# A nanobody against a helix-turn-helix protein

The starting design was a nanobody that lay across two helices and the N-terminal loop of its target, a helix-turn-helix type 11 domain-containing protein from Thermoprotei. All structures and binding outcomes described here came from computation, and none from experiment.

Target sequence: MSERKTAKEIILEVLKKEKRPLSPKEIQKITGLNYNTIRGRLQDLKKAGLVVRTEKGWLYKEYAK

Starting nanobody: EVQLQASGGGFVQPGGSLRLSCAASGYIEGYNFMGWFRQAPGKEREFVSAITINGPGLTYYADSVKGRFTISRDNSKNTVYLQMNSLRAEDTATYYCAPLTVDYLLDGDGGIKYWGQGTQVTVSS

Co-folded model of the target and the binder:
Amino acid sequence: MSERKTAKEIILEVLKKEKRPLSPKEIQKITGLNYNTIRGRLQDLKKAGLVVRTEKGWLYKEYAK
Amino acid sequence: EVQLQASGGGFVQPGGSLRLSCAASGYIEGYNFMGWFRQAPGKEREFVSAITINGPGLTYYADSVKGRFTISRDNSKNTVYLQMNSLRAEDTATYYCAPLTVDYLLDGDGGIKYWGQGTQVTVSS
Repeated sequence: MSERKTAKEIILEVLKKEKRPLSPKEIQKITGLNYNTIRGRLQDLKKAGLVVRTEKGWLYKEYAK
Repeated sequence: EVQLQASGGGFVQPGGSLRLSCAASGYIEGYNFMGWFRQAPGKEREFVSAITINGPGLTYYADSVKGRFTISRDNSKNTVYLQMNSLRAEDTATYYCAPLTVDYLLDGDGGIKYWGQGTQVTVSS
């Protein structure tokens, strides 16, 4: 049985690997996740303190200075 | 129509290595990953590994192959590779590549529609 992933985990991994701000559309182009799902999960990740919204897009918190 | 050609299989002793290649022609909207699967005689096809076809190259592995197999891609050749090291008898199977949707990773649904011909890997003990 393959290991299952959540949309939040996939989005966070994209942001960790890209090391730059990404828009929800850029995340969709990489992953194929539903656009509204991406937007909702980004808000959840922000509430959890794992990502930040910048003027250039969404960024993994550890890369924000 | 997409065409998938898996190649690079062969006979190898336990502990040996092989590198599989998957050349794809064509594009399927919504299929953002390429995956490797394998099927041993009398068993169901099982997931081995996956990589995103664009962006930063997110990789995923079945637990049985983590640390031994490495998936990679060459975007200039539209080709995905599976480097198999430390091979074991239980890795003996026909290996297939197939495009995947993200839904496969989310739900485990076997909605794989596009299969190429496989390549045989035999690890003799």

Residues are numbered sequentially along each chain, without an antibody numbering scheme, and mutations always refer to the nanobody.

In CDR1, Asn32 hydrogen-bonded to the backbone of target Lys29 and rested against Ile30 and Thr31. CDR2 residues Pro56 and Leu58 covered the target helix bearing Glu13, Val14, Lys17 and Glu18. Framework Tyr60 lay against target Lys5 and hydrogen-bonded to Glu13, while framework Asp63 sat near the like charge of target Glu3. In CDR3, Val102 met target Leu33, and residues 105 to 107 followed target Arg4, Lys5 and Thr6. This design was the first lead.

## CDR3 and CDR1 around target Thr6 and Leu33

Leu106Met left predicted binding essentially unchanged. Leucine had rested on target Thr6, whereas methionine reached Ala7 and Ile10. The flexible side chain apparently traded one contact surface for a comparable one, and leucine was kept.

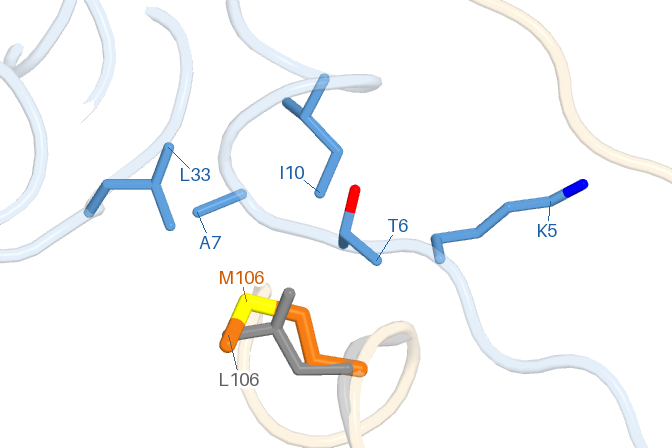
Leu106Met near target Thr6, Ala7 and Ile10, with the old side chain gray, the new one orange and target residues blue. Each close-up shows one of several predicted models, with close polar atoms joined by dashes; the description keeps to bonds found in a majority of the models.

Val102Leu made predicted binding much weaker. Valine had packed against target Leu33, but the mutant could not be placed reliably on the target. Leucine is longer and branches farther from the backbone, so it may have overfilled a snug site.

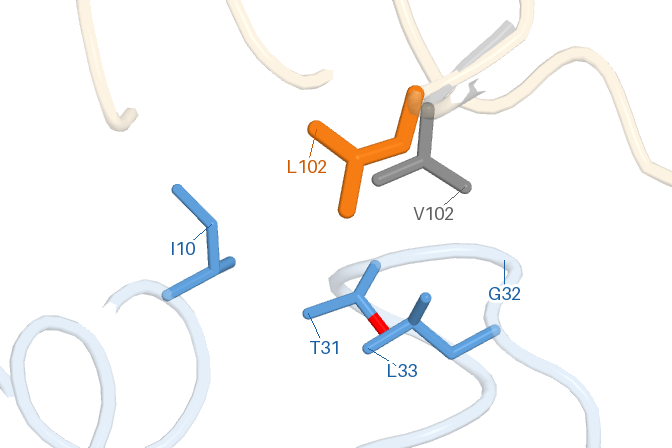
Val102Leu beside target Ile10, Thr31 and Leu33.

With Phe33Pro, predicted binding was also far weaker, and no convincing complex emerged. The phenylalanine had only grazed target Thr31, so lost contact explains little. Proline may instead have distorted CDR1 or removed internal support for the loops.

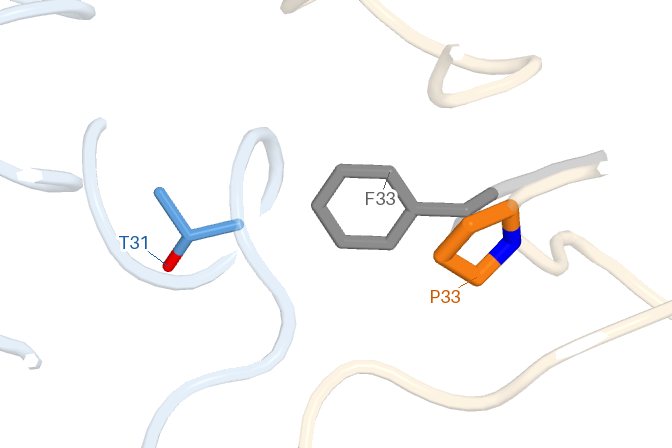
Phe33Pro near target Thr31.

The mutant Asn32Gln + Gly55Leu + Val102Tyr + Leu106Gln had much weaker predicted binding. It altered the residues touching target Lys29, Leu33 and Thr6, enlarged a glycine near target Glu18, and left the binding mode uncertain. Tyrosine at 102 was a plausible culprit, given the leucine result, but its effect was not isolated.

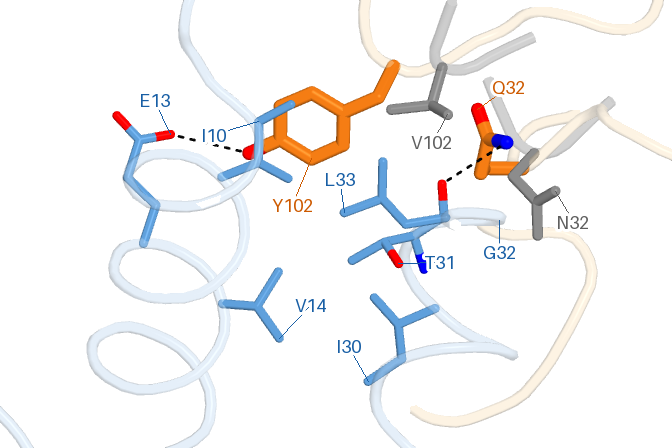
Asn32Gln and Val102Tyr with target Ile10, Ile30, Thr31 and Leu33.

Asn32Ser + Phe33Asp + Gly55Phe + Tyr104Thr likewise gave far weaker predicted binding, with no dependable placement. Of the replaced residues, only Asn32 had engaged the target firmly. Losing its hydrogen bond, or losing aromatic rings that supported the loops, could each have contributed. The starting design remained the current lead.

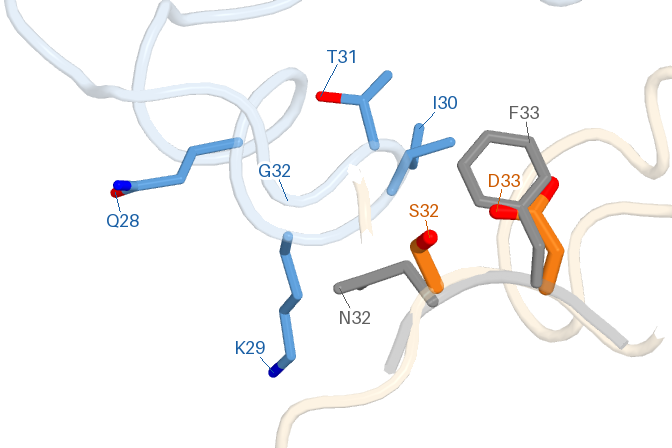
Asn32Ser and Phe33Asp, overlaid on the earlier design's pose, near target Lys29, Ile30 and Thr31.

## CDR2 at target Ile30 and Glu18

Thr52Leu made predicted binding stronger. Threonine had scarcely reached target Ile30, whereas leucine packed against it, probably burying more of that nonpolar surface. Nearby, nanobody Asn32 gained a hydrogen bond to the backbone of target Ile30. Nanobody Pro56 shifted from target Ile30 to Val14, which nanobody Leu58 released. This mutant became the current lead.

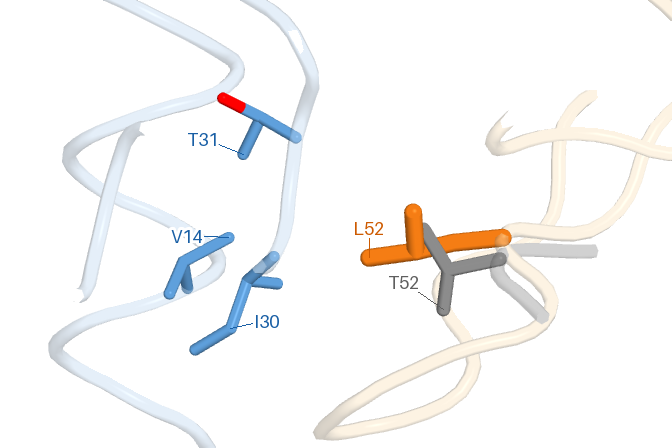
Thr52Leu beside target Val14, Ile30 and Thr31.

Gly55Arg made little difference to predicted binding and was not kept. Glycine had only brushed target Glu18 and Ile30, while arginine lay against Glu18 and formed a salt bridge with it. Such pairs often gain little at a protein surface, where both charges are already well solvated.

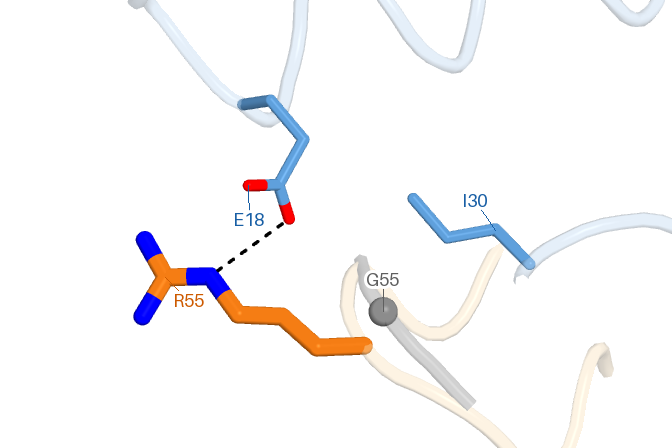
Gly55Arg near target Glu18 and Ile30.

## CDR3 along the target's N-terminal loop

Predicted binding was much weaker for Leu105Arg. Leucine had shared a main-chain hydrogen bond with target Lys5, and the mutant found no reliable position. Arginine could in principle make the same bond, so its positive charge near target Arg4 and Lys5 was a likelier cause.

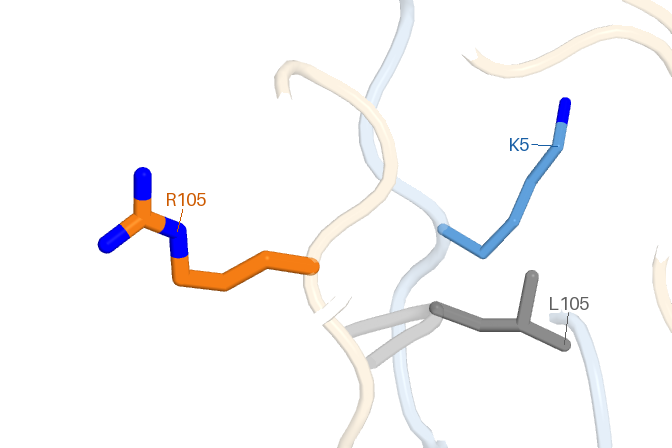
Leu105Arg, overlaid on the earlier design's pose, beside target Lys5.

Leu52Asn + Val102Leu + Leu105Asp + Leu106Asp gave far weaker predicted binding and no credible complex. Polar or charged groups replaced the leucines next to target Ile30, Lys5, Thr6 and Ala7. Because Val102Leu had been severely damaging alone, this mutant revealed little about the other mutations.

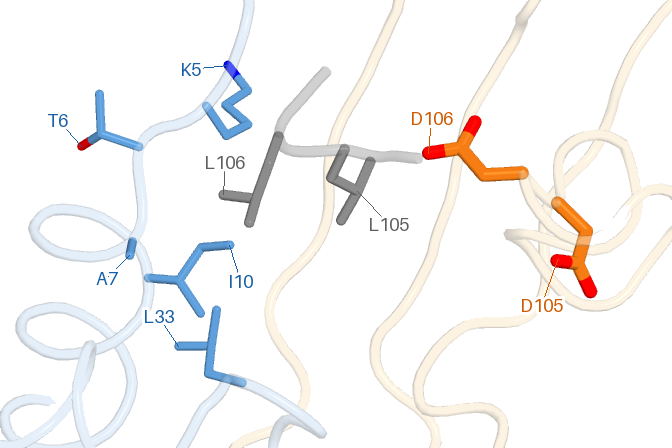
Leu105Asp and Leu106Asp, overlaid on the earlier design's pose, near target Lys5, Thr6, Ala7 and Leu33.

Leu106Phe led to much weaker predicted binding. Leucine in the current lead touched target Thr6 and Ala7. Phenylalanine kept these, added target Lys5, Ile10 and Leu33, and made a backbone hydrogen bond to Arg4. The contacts therefore did not explain the loss, although a rigid ring may have fitted poorly where flexible methionine had been tolerated.

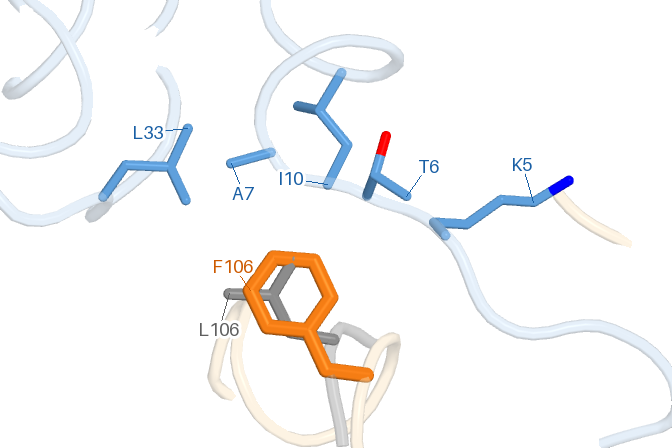
Leu106Phe among target Lys5, Thr6, Ala7, Ile10 and Leu33.

## The helix end at target Lys29 and the loop at Lys5

Asn32Trp weakened predicted binding. Asparagine had hydrogen-bonded to the backbones of target Lys29 and Ile30, near the end of a helix, where carbonyl groups often lack partners. Tryptophan only skimmed this region, probably because it was too bulky to approach in the same way. A new bond from nanobody Asn54 to the target Lys29 backbone did not make up the loss.

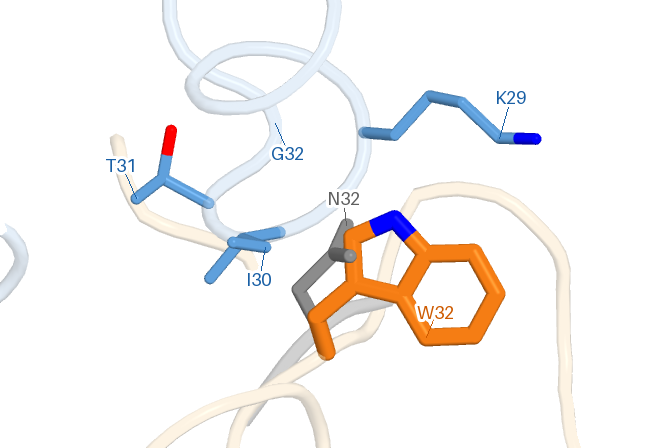
Asn32Trp beside target Lys29, Ile30, Thr31 and Gly32.

For Leu105Pro, predicted binding was far weaker and the placement unresolved. Proline has no amide hydrogen and restricts the main chain, either of which could have broken the backbone pairing that leucine made with target Lys5.

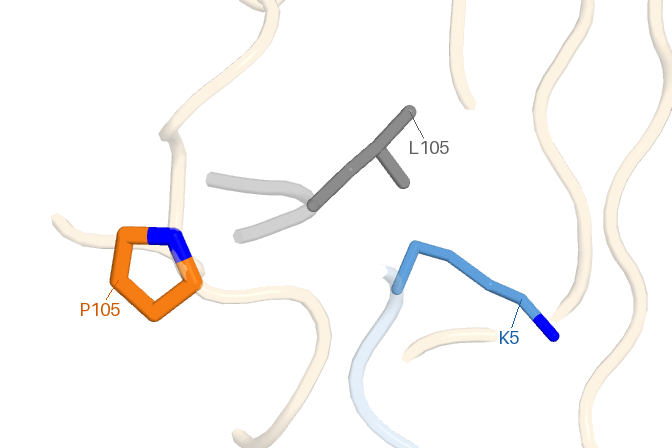
Leu105Pro, overlaid on the earlier design's pose, next to target Lys5.

Asn54Met yielded stronger predicted binding and became the current lead. Asparagine had made only glancing contact with target Lys29 and Ile30, but methionine settled onto Ile30. Its longer, nonpolar side chain probably suited that surface better than a short amide did.

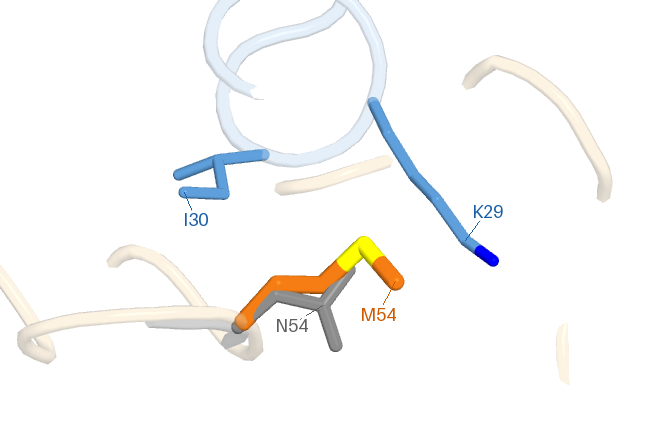
Asn54Met near target Lys29 and Ile30.

Met54Arg kept predicted binding at about the same level, and methionine stayed. Both side chains lay against target Ile30, suggesting that the hydrocarbon stem of arginine could stand in for methionine.

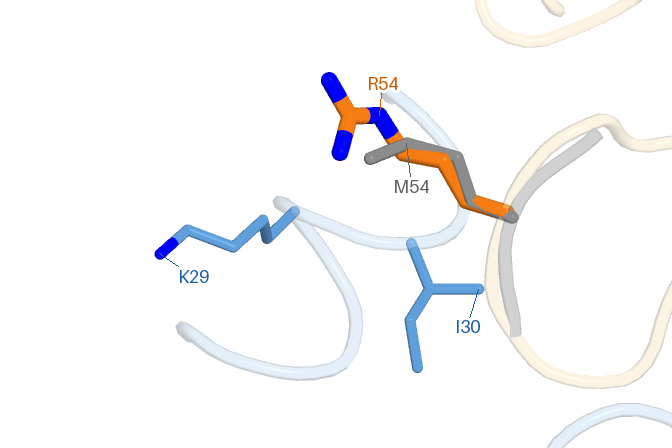
Met54Arg near target Lys29 and Ile30.

With Asn32His + Gly57Asp + Leu105Phe + Asp107Arg, predicted binding was stronger. Histidine kept the hydrogen bond to the target Lys29 backbone and lost the one to Ile30, but packed against Ile30, Thr31 and Gly32. Phenylalanine preserved the main-chain bond with target Lys5 and added packing on Glu3 and Lys5. Nanobody Asp57 came only lightly against target Lys17, and Arg107, like the aspartate before it, just brushed target Arg4.

Elsewhere, nanobody Met54 moved onto target Lys29, and Leu106 gained contact with target Leu33 and a backbone hydrogen bond to Arg4. No single mutation could be credited, and all four passed into the new current lead.

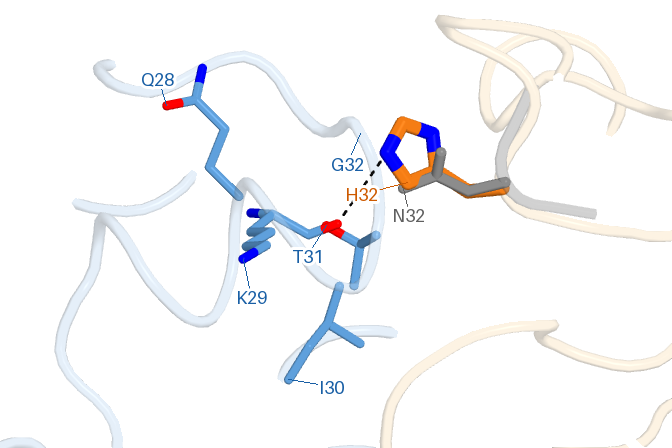
Asn32His beside target Lys29, Ile30, Thr31 and Gly32.

## Side chains facing target Lys29 and Leu33

In this background, Met54Arg again had no clear effect on predicted binding and was not retained. Methionine had rested on target Lys29, whereas arginine made only slight contact with Ile30. Nanobody Pro56 regained packing on target Ile30, which may have offset the difference.

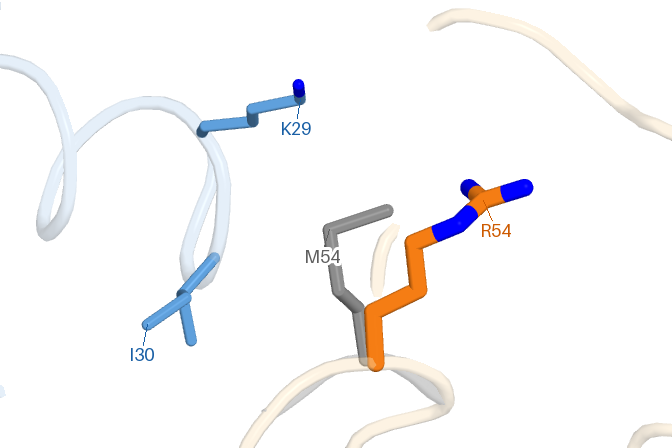
Met54Arg with target Lys29 and Ile30.

Predicted binding was weaker with Val102Ala, so valine stayed. Alanine still touched target Leu33, but presumably filled less of the space. Together with the leucine result, this suggested a site closely matched to valine.

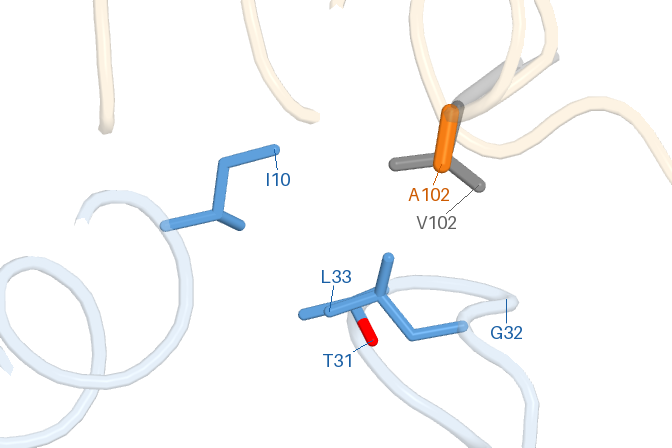
Val102Ala beside target Ile10, Thr31 and Leu33.

## The complete interface

The best design carried Asn32His + Thr52Leu + Asn54Met + Gly57Asp + Leu105Phe + Asp107Arg. Its predicted binding was far stronger than that of the starting design, and its interface was modelled with confidence. In this complex, nanobody Phe47 and Tyr104 also lay against target Glu3 and Ser2, respectively.

Final nanobody: EVQLQASGGGFVQPGGSLRLSCAASGYIEGYHFMGWFRQAPGKEREFVSAILIMGPDLTYYADSVKGRFTISRDNSKNTVYLQMNSLRAEDTATYYCAPLTVDYFLRGDGGIKYWGQGTQVTVSS

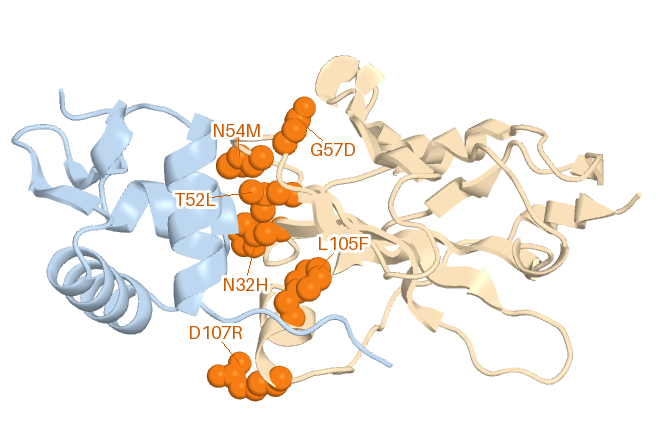
The whole final complex, with the target pale blue, the nanobody pale orange and side chains that differ from the start as orange spheres.

## What the target asks of a binder

Around target Lys29 and Ile30, the predictions favor leucine at nanobody position 52 and a long side chain, methionine or arginine, at 54. Position 32 suits a compact hydrogen-bond donor, asparagine or histidine, that can reach the target backbone. Nanobody Pro56, Leu58 and Tyr60 covered the target helix from Glu13 to Glu18 in both the starting and final designs, although they were never varied.

In CDR3, the predictions favor valine at 102 against target Leu33, and leucine or methionine at 106 near target Ala7. At 105, they favor a hydrophobic residue that preserves backbone pairing with target Lys5. Phenylalanine there, like histidine at 32, was tested only in combination.

They argue against tryptophan at nanobody position 32, proline at 33 or 105, arginine at 105, leucine or alanine at 102, and phenylalanine at 106. An added salt bridge to target Glu18 brought no clear gain, and additional contacts did not by themselves mean stronger predicted binding.